# A helical minibinder against a pyridoxamine 5'-phosphate oxidase domain protein

This site poses a problem of mixed chemistry: aliphatic side chains on strands and a helix lie among charged and polar groups, which are costly to strip of water unless they find new partners. It belongs to a pyridoxamine 5'-phosphate oxidase N-terminal domain-containing protein from Bacillota.

Target sequence: MNKNIEAILNTNNLCVLCTEHEGYPYCSLMTFTLGKDNKTLYMVAIDDSKKYKNIALNPNVSILMDNRQSLGKASKNEIMSITFEGYNEAIDQEKSEEGKKILLEKHPDLYEIIQNPKCVLLSIRLKAYKLLMGPTNSEEGYI

Starting minibinder, 79 residues: HIQIDFYDRVVAVARARSDSPEVRDLIRKIEENLRQAKEYLRRIDATGGRNSDGDERKFQQYMDQAERYIVRLAFYAWQ

Co-folded model of the target and the binder:
């Protein structure tokens, strides 16, 4: 995986998750963590939310993030953005609890949220990306 | 500051999406921490970054605290 992509995935707290219903996209701001395989994103949602209902019918998603968190006032790095294609992978309870643990390691303030019995773990398998580096440079790839 | 500007916008959007007590409380905490972070950033800028280690540490502490509440805010406001 490209080092710029790894840096964004490891330093960012938030991403945009895009789901679909009947041809219409629906975007949500999401907290996430990178799984230990570097190919999976873990997030949580409430099981009666619009994003979860969309994913239950169509697991295919797009995810957008950028490097604004690392740009800071003194940064000389280019503005970068990355779009992922991926899907919500069905996982068993043991893997769901493992994913929740990894998510809590990065975001301990989600502890009470995750105790809600309506809270479900999303396990997003990343398949492809498009990385934009400044206004004119791009890179595409498979994960 | 790009990250402060982003969090200010996240707060503004969350305020428009929800009026729940949880969201209001999180917004209040985020805004106080961002206000403090902005103050320390102003102090650092006024000296061109010289002899600013204490102020930089405080800036980062307030940013870290704001980010913790932002994590929870995203969950409640974007369901």
């Amino acid at each position: 995986m490209n080092k710029n992509i790894e840096a964004i995935l490891n330093t960012n707290n938030l991403c945009v998750l895009c789901t679909e219903h009947e041809g219409y996209p629906y975007c949500s701001l999401m907290t996430f963590t990178l799984g230990k395989d570097n190919k999976t994103l873990y997030m949580v949602a409430i099981d009666d939310s619009k994003k979860y209902k969309n994913i239950a019918l169509n697991p295919n998603v797009s995810i957008l993030m950028d490097n604004r968190q690392s740009l800071g006032k003194a940064s000389k790095n280019e503005i970068m953005s990355i779009t992922f294609e991926g899907y919500n992978e069905a996982i068993d309870q043991e893997k769901s609890e493992e994913g929740k643990k990894i998510l809590l390691e990065k975001h301990p303030d989600l502890y009470e949220i995750i105790q809600n019995p309506k809270c479900v773990l999303l396990s997003i398998r990343l398949k492809a990306y498009k990385l934009l580096m400044g206004p004119t440079n791009s890179e595409e790839g498979y994960i | 500051h790009i990250q402060i500007d982003f969090y200010d916008r996240v707060v503004a959007v969350a305020r428009a999406r929800s009026d729940s007590p949880e969201v209001r409380d999180l917004i209040r905490k985020i805004e106080e921490n961002l206000r403090q972070a902005k103050e320390y950033l102003r102090r650092i800028d006024a000296t061109g970054g010289r002899n600013s280690d204490g102020d930089e540490r405080k800036f980062q502490q307030y940013m870290d605290q704001a980010e913790r509440y932002i994590v929870r805010l995203a969950f409640y406001a974007w369901q």

Each variant was made from the best design so far, called the parent, and replaced it only if it ranked higher. All structures and effects on binding were computed predictions, not measurements.

## Helices 1 and 3 against the target's strands and helix

The Phe6Trp/Glu67Tyr variant was predicted to bind about as strongly as the parent. In helix 1, the binder's Phe6 had rested against target Leu14 and Arg68, and tryptophan kept both while reaching target Gln69. In helix 3, the binder's Glu67 had only grazed target Asn13 and Gln69, whereas tyrosine lay against Asn13 and hydrogen bonded to it. However, binder Ile70 lost target Leu14 and binder Val71 lost target His107, which may have cancelled the gains. Neither mutation was kept.

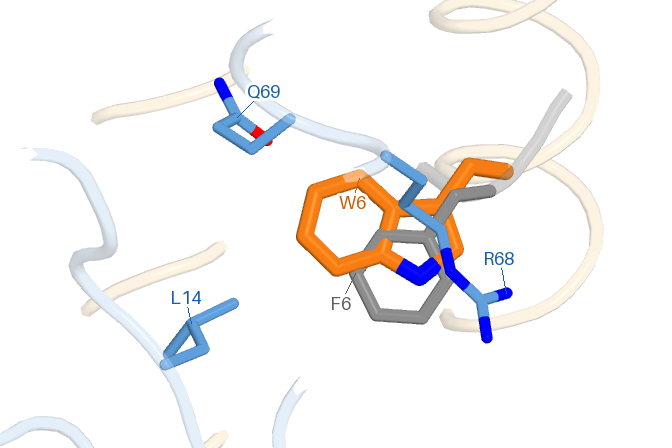
Phe6Trp beside target Leu14, Arg68 and Gln69, with the old side chain in gray, the new one in orange and target residues in blue. Here and below, any dashes link polar atoms that lie close in one sampled model; the discussion ignores those that don't recur across predictions.

Arg68Tyr counted as a predicted loss for binding. The binder's Arg68 had lain against target Asp109, and the variant could not be placed reliably on the target. Removing a positive charge beside that carboxylate was a plausible cost.

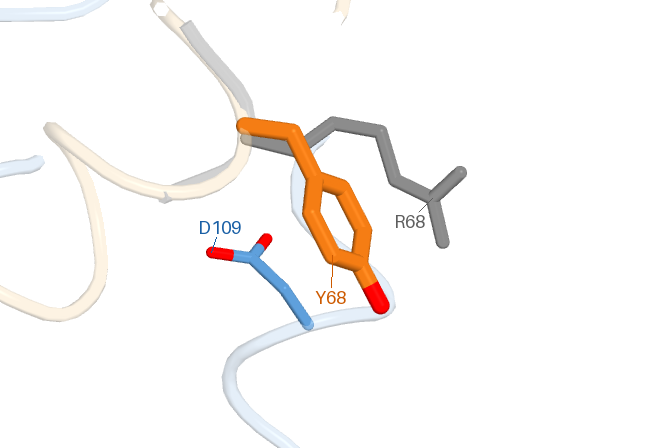
Binder Arg68Tyr beside target Asp109.

The Val10Thr mutant looked like a step backward in the predictions. Binder Val10 had touched target Leu29, and the mutant's binding position was uncertain. Threonine is nearly the same shape as valine but trades a methyl for a hydroxyl, which suggested that this contact needed to stay nonpolar.

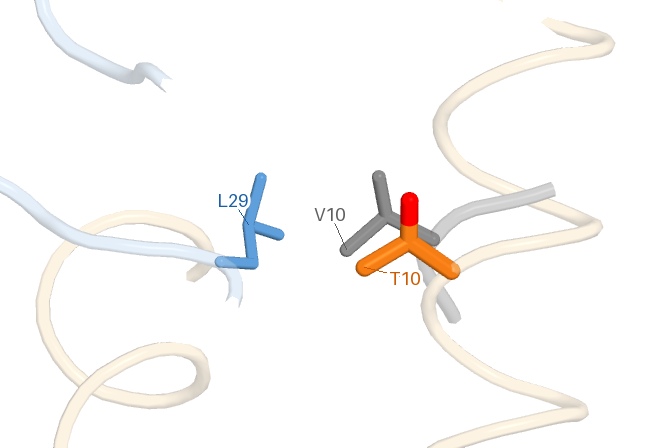
Val10Thr next to target Leu29.

With Phe6Tyr/Tyr76Asp, the binder's engagement was expected to be impaired. Binder Phe6 had met target Leu14 and Arg68, and binder Tyr76 had covered target Ile113. No dependable complex emerged. A hydroxyl near the leucine or a charge near the isoleucine could each have been responsible.

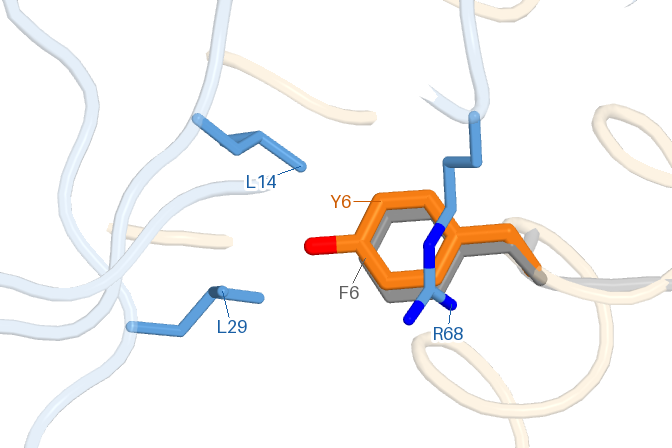
Phe6Tyr, laid onto the parent's pose, with target Leu14, Leu29 and Arg68.

The modelled interaction of Phe75Arg/Tyr76Glu lost strength against the parent. Binder Phe75 had sat among target Val44, Ala45, Ile46 and Ile113, sharing the last with binder Tyr76. The new contacts could not be trusted, but two charged side chains were probably poor substitutes for rings on so hydrophobic a patch.

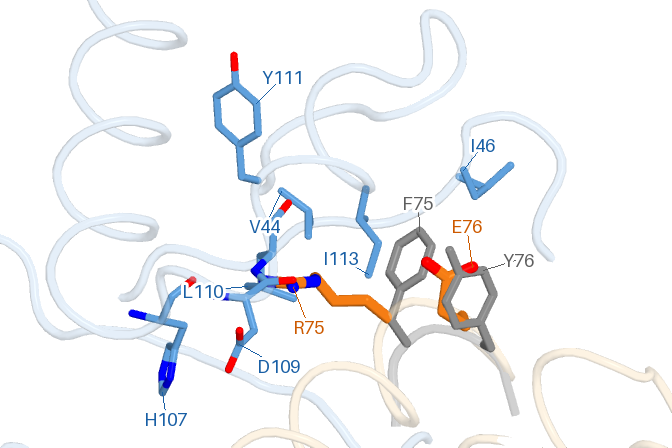
Phe75Arg/Tyr76Glu, laid onto the parent's pose, with target residues including Val44, Ile46, Leu110 and Ile113.

Arg72Lys was a predicted gain for binding and was carried forward. Lysine leaned from helix 3 onto target Asp109 just as arginine had, keeping a positive charge near the acid. The contacts did not explain the improvement.

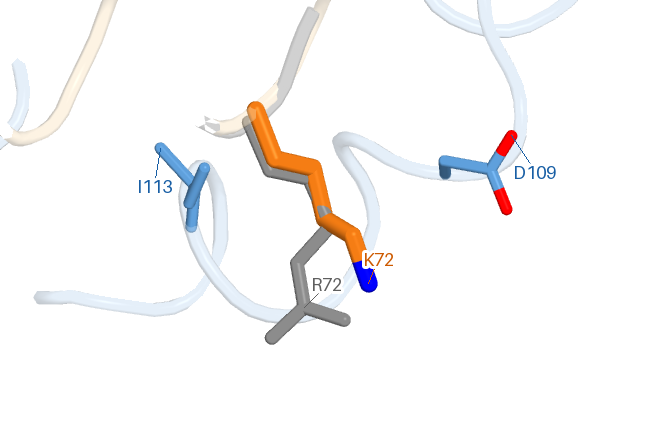
Arg72Lys with target Asp109 and Ile113.

## The C-terminal end and the patch around target Ile46

The Gln79Trp mutant looked like a large step backward for predicted binding. Gln79, the binder's last residue, had rested on target Ile46, and the mutant had no well-defined placement. The bulky indole may have been hard to accommodate there.

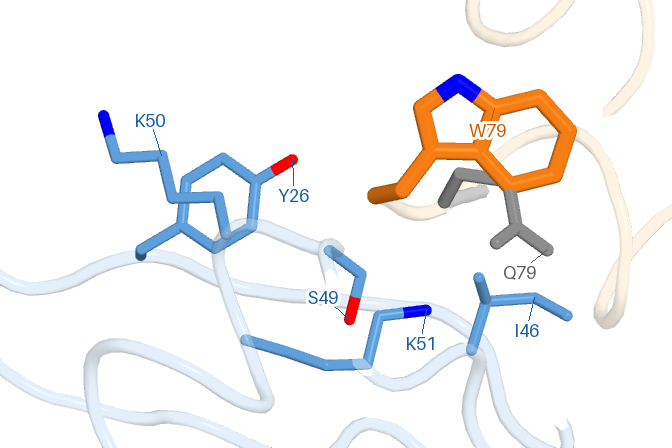
Gln79Trp among target Tyr26, Ile46, Ser49, Lys50 and Lys51.

On taking Phe75Met, the binder was predicted to engage the target far less well. The ring had contacted target Val44, Ala45, Ile46 and Ile113, while methionine gave no reliable arrangement. Since methionine is also nonpolar, this single mutation suggested that the patch favored the flat, rigid shape of phenylalanine as well as its hydrophobicity.

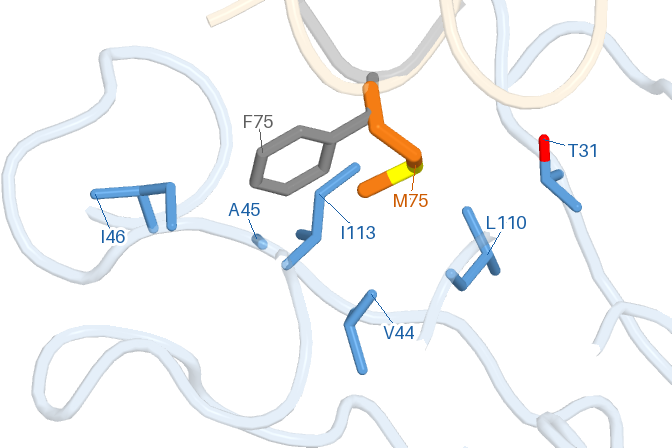
Phe75Met with target Thr31, Val44, Ala45, Ile46, Leu110 and Ile113.

## The loop around target Lys73

The Leu41Gln variant roughly matched the parent's predicted strength and was not kept. Both leucine and glutamine at this helix 2 position only brushed target Lys73, so the position was probably too peripheral for the swap to matter. Binder His1 lost its contact with target Gly72 at no evident cost.

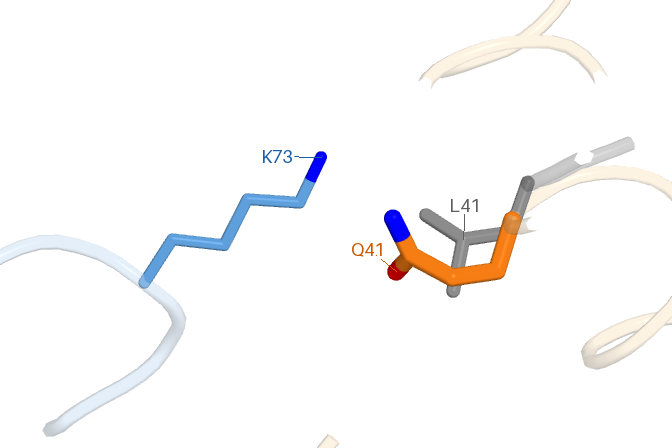
Leu41Gln near target Lys73.

His1Phe came out as a gain for computed binding and joined Arg72Lys in the parent. Histidine had touched target Gly72 and Lys73. Phenylalanine touched only Gly72 in this model, while binder Phe6 picked up target Gln69. A less polar ring may have settled better against the exposed glycine backbone and helped seat helix 1.

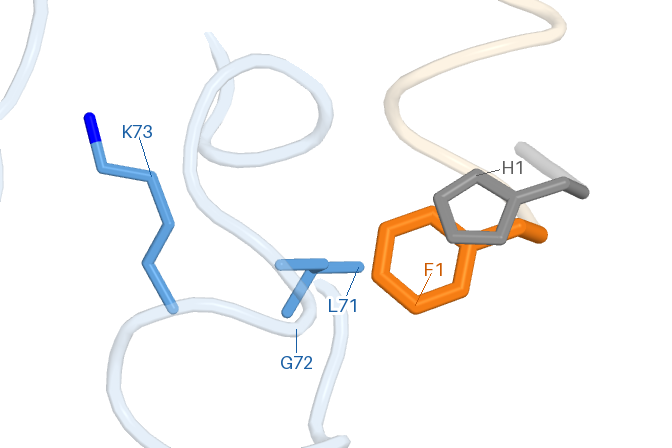
His1Phe beside target Leu71, Gly72 and Lys73.

## The target-facing side of helix 3

The Glu67Lys/Phe75Ile mutant appeared to be a major setback for predicted binding. Binder position 67 remained marginal, with lysine just skimming target Asn13. Isoleucine kept target Ile113 and met Leu110, but gave up the ring's contacts with the strand residues Val44, Ala45 and Ile46. A new backbone hydrogen bond between binder Gln79 and target Lys50 did not compensate. Losing the strand was the likelier cause, although the two mutations were not separated.

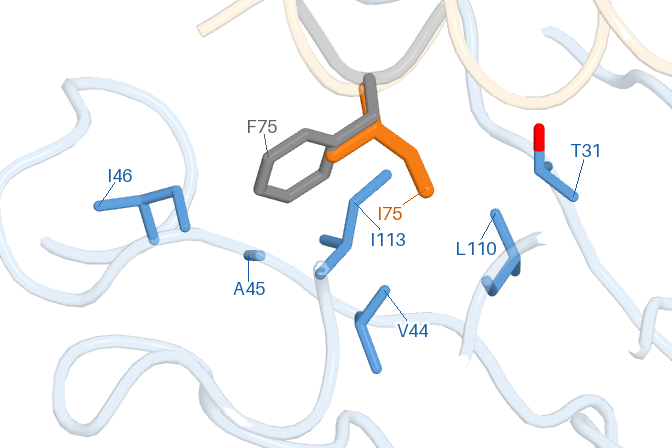
Phe75Ile with target Thr31, Val44, Ala45, Ile46, Leu110 and Ile113.

With Arg68Lys/Tyr76Leu, engagement was expected to be severely impaired. In the parent, binder Arg68 formed a salt bridge with target Asp109 and binder Tyr76 lay on target Ile113. The variant's geometry was unresolved. It retained a positive charge and a hydrophobic side chain, so the loss may have reflected arginine's reach, tyrosine's broad ring, or both.

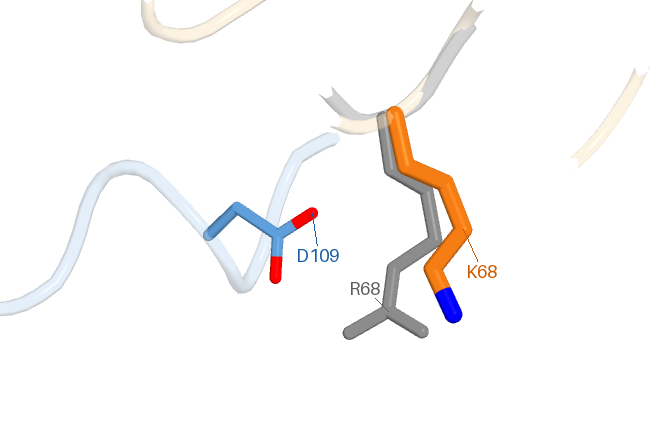
Binder Arg68Lys beside target Asp109.

## The margins of helices 1 and 3

The modelled interaction of Arg9Ala/Tyr69His gained strength over the parent, and both mutations were kept. Neither binder position had a consistent target contact before or after. Binder Ile2 newly reached target Ala74, hinting at an indirect adjustment that could not be assigned to either mutation.

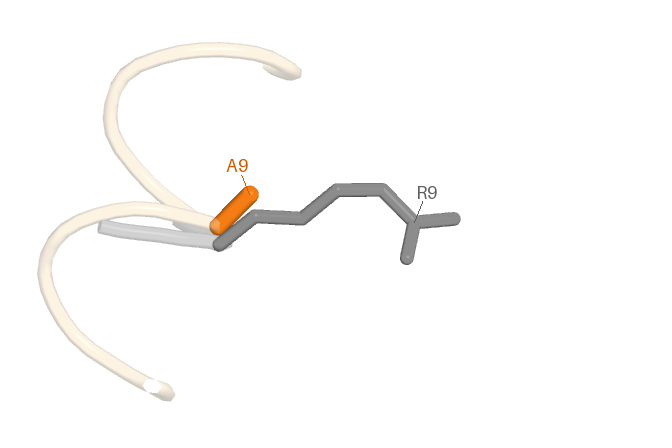
Arg9Ala, with no target residue close enough to be drawn.

Val13Ala/Glu67Ser registered as a predicted gain and became the parent. Binder position 13 made no lasting contact with either side chain, and serine dropped the glancing contact of binder Glu67 with target Asn13. The contacts offered no clear reason for the gain, and either mutation could have supplied it.

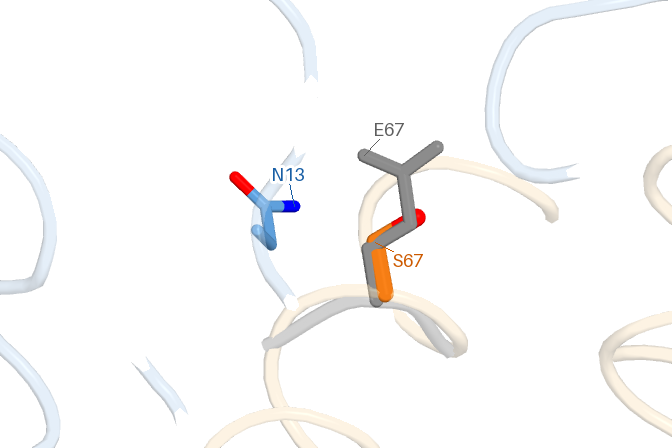
Glu67Ser near target Asn13.

## Helix 3 between the target's strands and Asp109

The Ile70Val/Phe75Leu mutant looked like a step down in predicted binding. Binder Ile70 had pressed against target Leu14, which the shorter valine scarcely reached. Leucine at binder position 75 kept target Val44 and Ile113 but lost Ile46. Both changes thinned the hydrophobic packing, which probably accounted for the result.

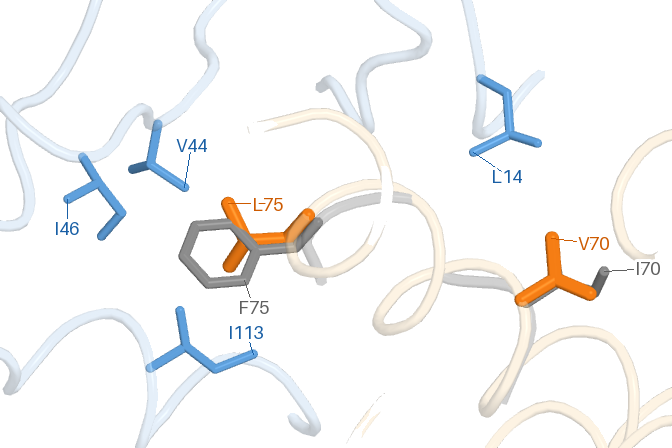
Ile70Val/Phe75Leu with target Leu14, Val44, Ile46 and Ile113.

Once the binder carried Lys72His, its engagement was predicted to be greatly weakened. Histidine stayed against target Asp109, as lysine had, and even added a hydrogen bond to its backbone. Unlike lysine and arginine, histidine is mostly uncharged at neutral pH, so the new bond may have been a poor trade for attraction to the carboxylate.

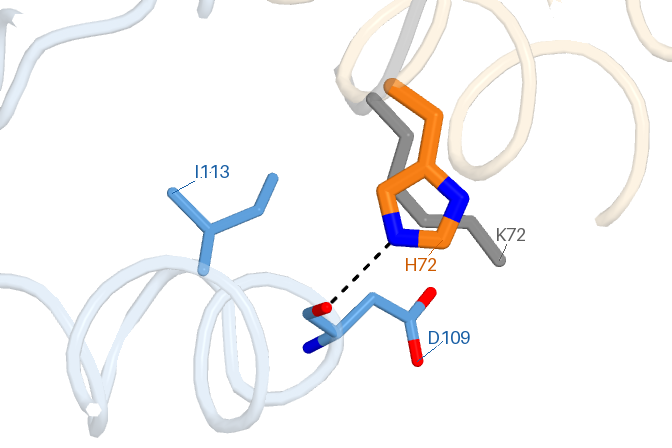
Lys72His with target Asp109 and Ile113.

The Leu41Asp/Phe75Leu variant made a weaker predicted interaction than the parent. On helix 2, aspartate turned a faint contact with target Lys73 into a salt bridge. Leucine at binder position 75 retained target Val44 and Ile113 and added Thr31 and Leu110, but again lost Ile46. Removing the ring seemed to outweigh anything the salt bridge offered, though the aspartate's own effect was unknown.

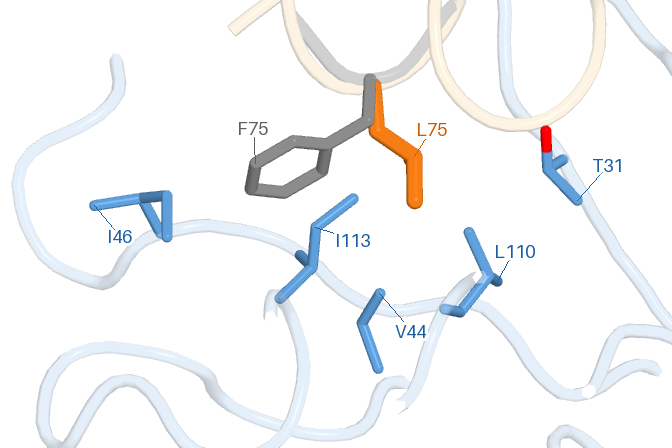
Phe75Leu with target Thr31, Val44, Ile46, Leu110 and Ile113.

Ala74Leu amounted to a large predicted loss for binding. The methyl of binder Ala74 had fitted against target Leu29, and the mutant could not be positioned with any certainty. Leucine was probably too large to let helix 3 lie close to that strand.

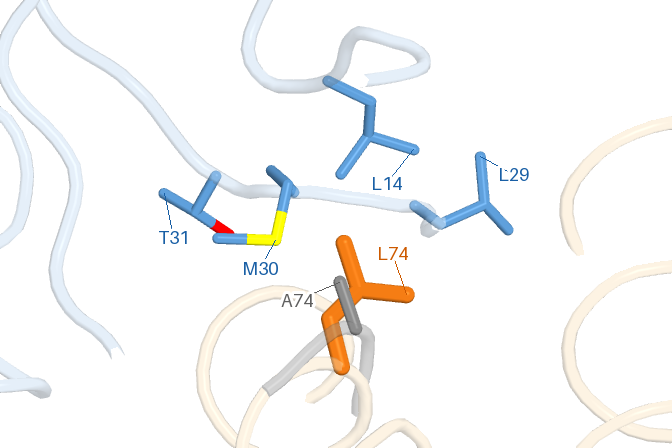
Ala74Leu with target Leu14, Leu29, Met30 and Thr31.

## The interface as a whole

The best design carried His1Phe/Arg9Ala/Val13Ala/Glu67Ser/Tyr69His/Arg72Lys. It ranked far above the start in predicted binding, and its interface was modelled with confidence.

Final sequence: FIQIDFYDAVVAAARARSDSPEVRDLIRKIEENLRQAKEYLRRIDATGGRNSDGDERKFQQYMDQASRHIVKLAFYAWQ

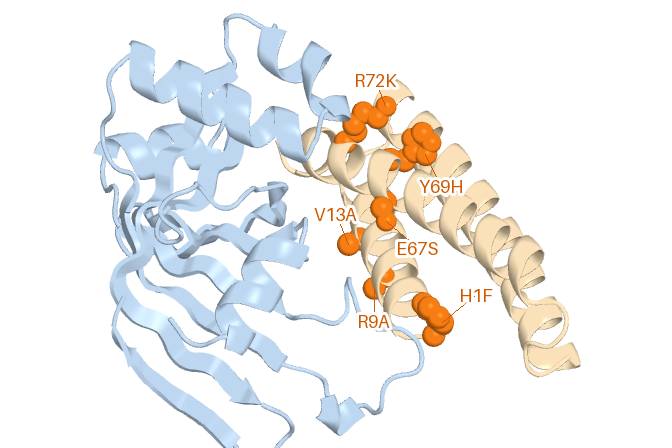
The final complex, with the target in pale blue, the binder in pale orange and side chains that differ from the start as orange spheres.

The predictions favored a closely fitted nonpolar core. Its clearest requirement was binder Phe75 against target Val44, Ile46 and Ile113, since every variant that replaced this ring fared worse. Target Leu29 was best met by a nonpolar Val10 and a small Ala74 on the binder, alongside its unvaried Trp78. Binder Phe6 and Ile70 covered target Leu14, and binder Tyr76 covered target Ile113, although these positions were changed only in double mutants.

Around that core, the predictions favored positive binder side chains facing target Asp109, with arginine at 68 and lysine at 72. They also preferred binder Phe1 by target Gly72, and glutamine over tryptophan at binder position 79, where it hydrogen bonded to the backbone of target Ile46. The binder's Ile2, Gln3 and Asp45, never varied, held the target loop from Arg68 to Ala74. The remaining gains came in pairs, from smaller side chains at positions with little or no target contact.

The changes to avoid, on these predictions, were polar groups on the hydrophobic patches, extra bulk at binder positions 74 and 79, and loss of positive charge near target Asp109. An added hydrogen bond or salt bridge did not by itself signal a better design.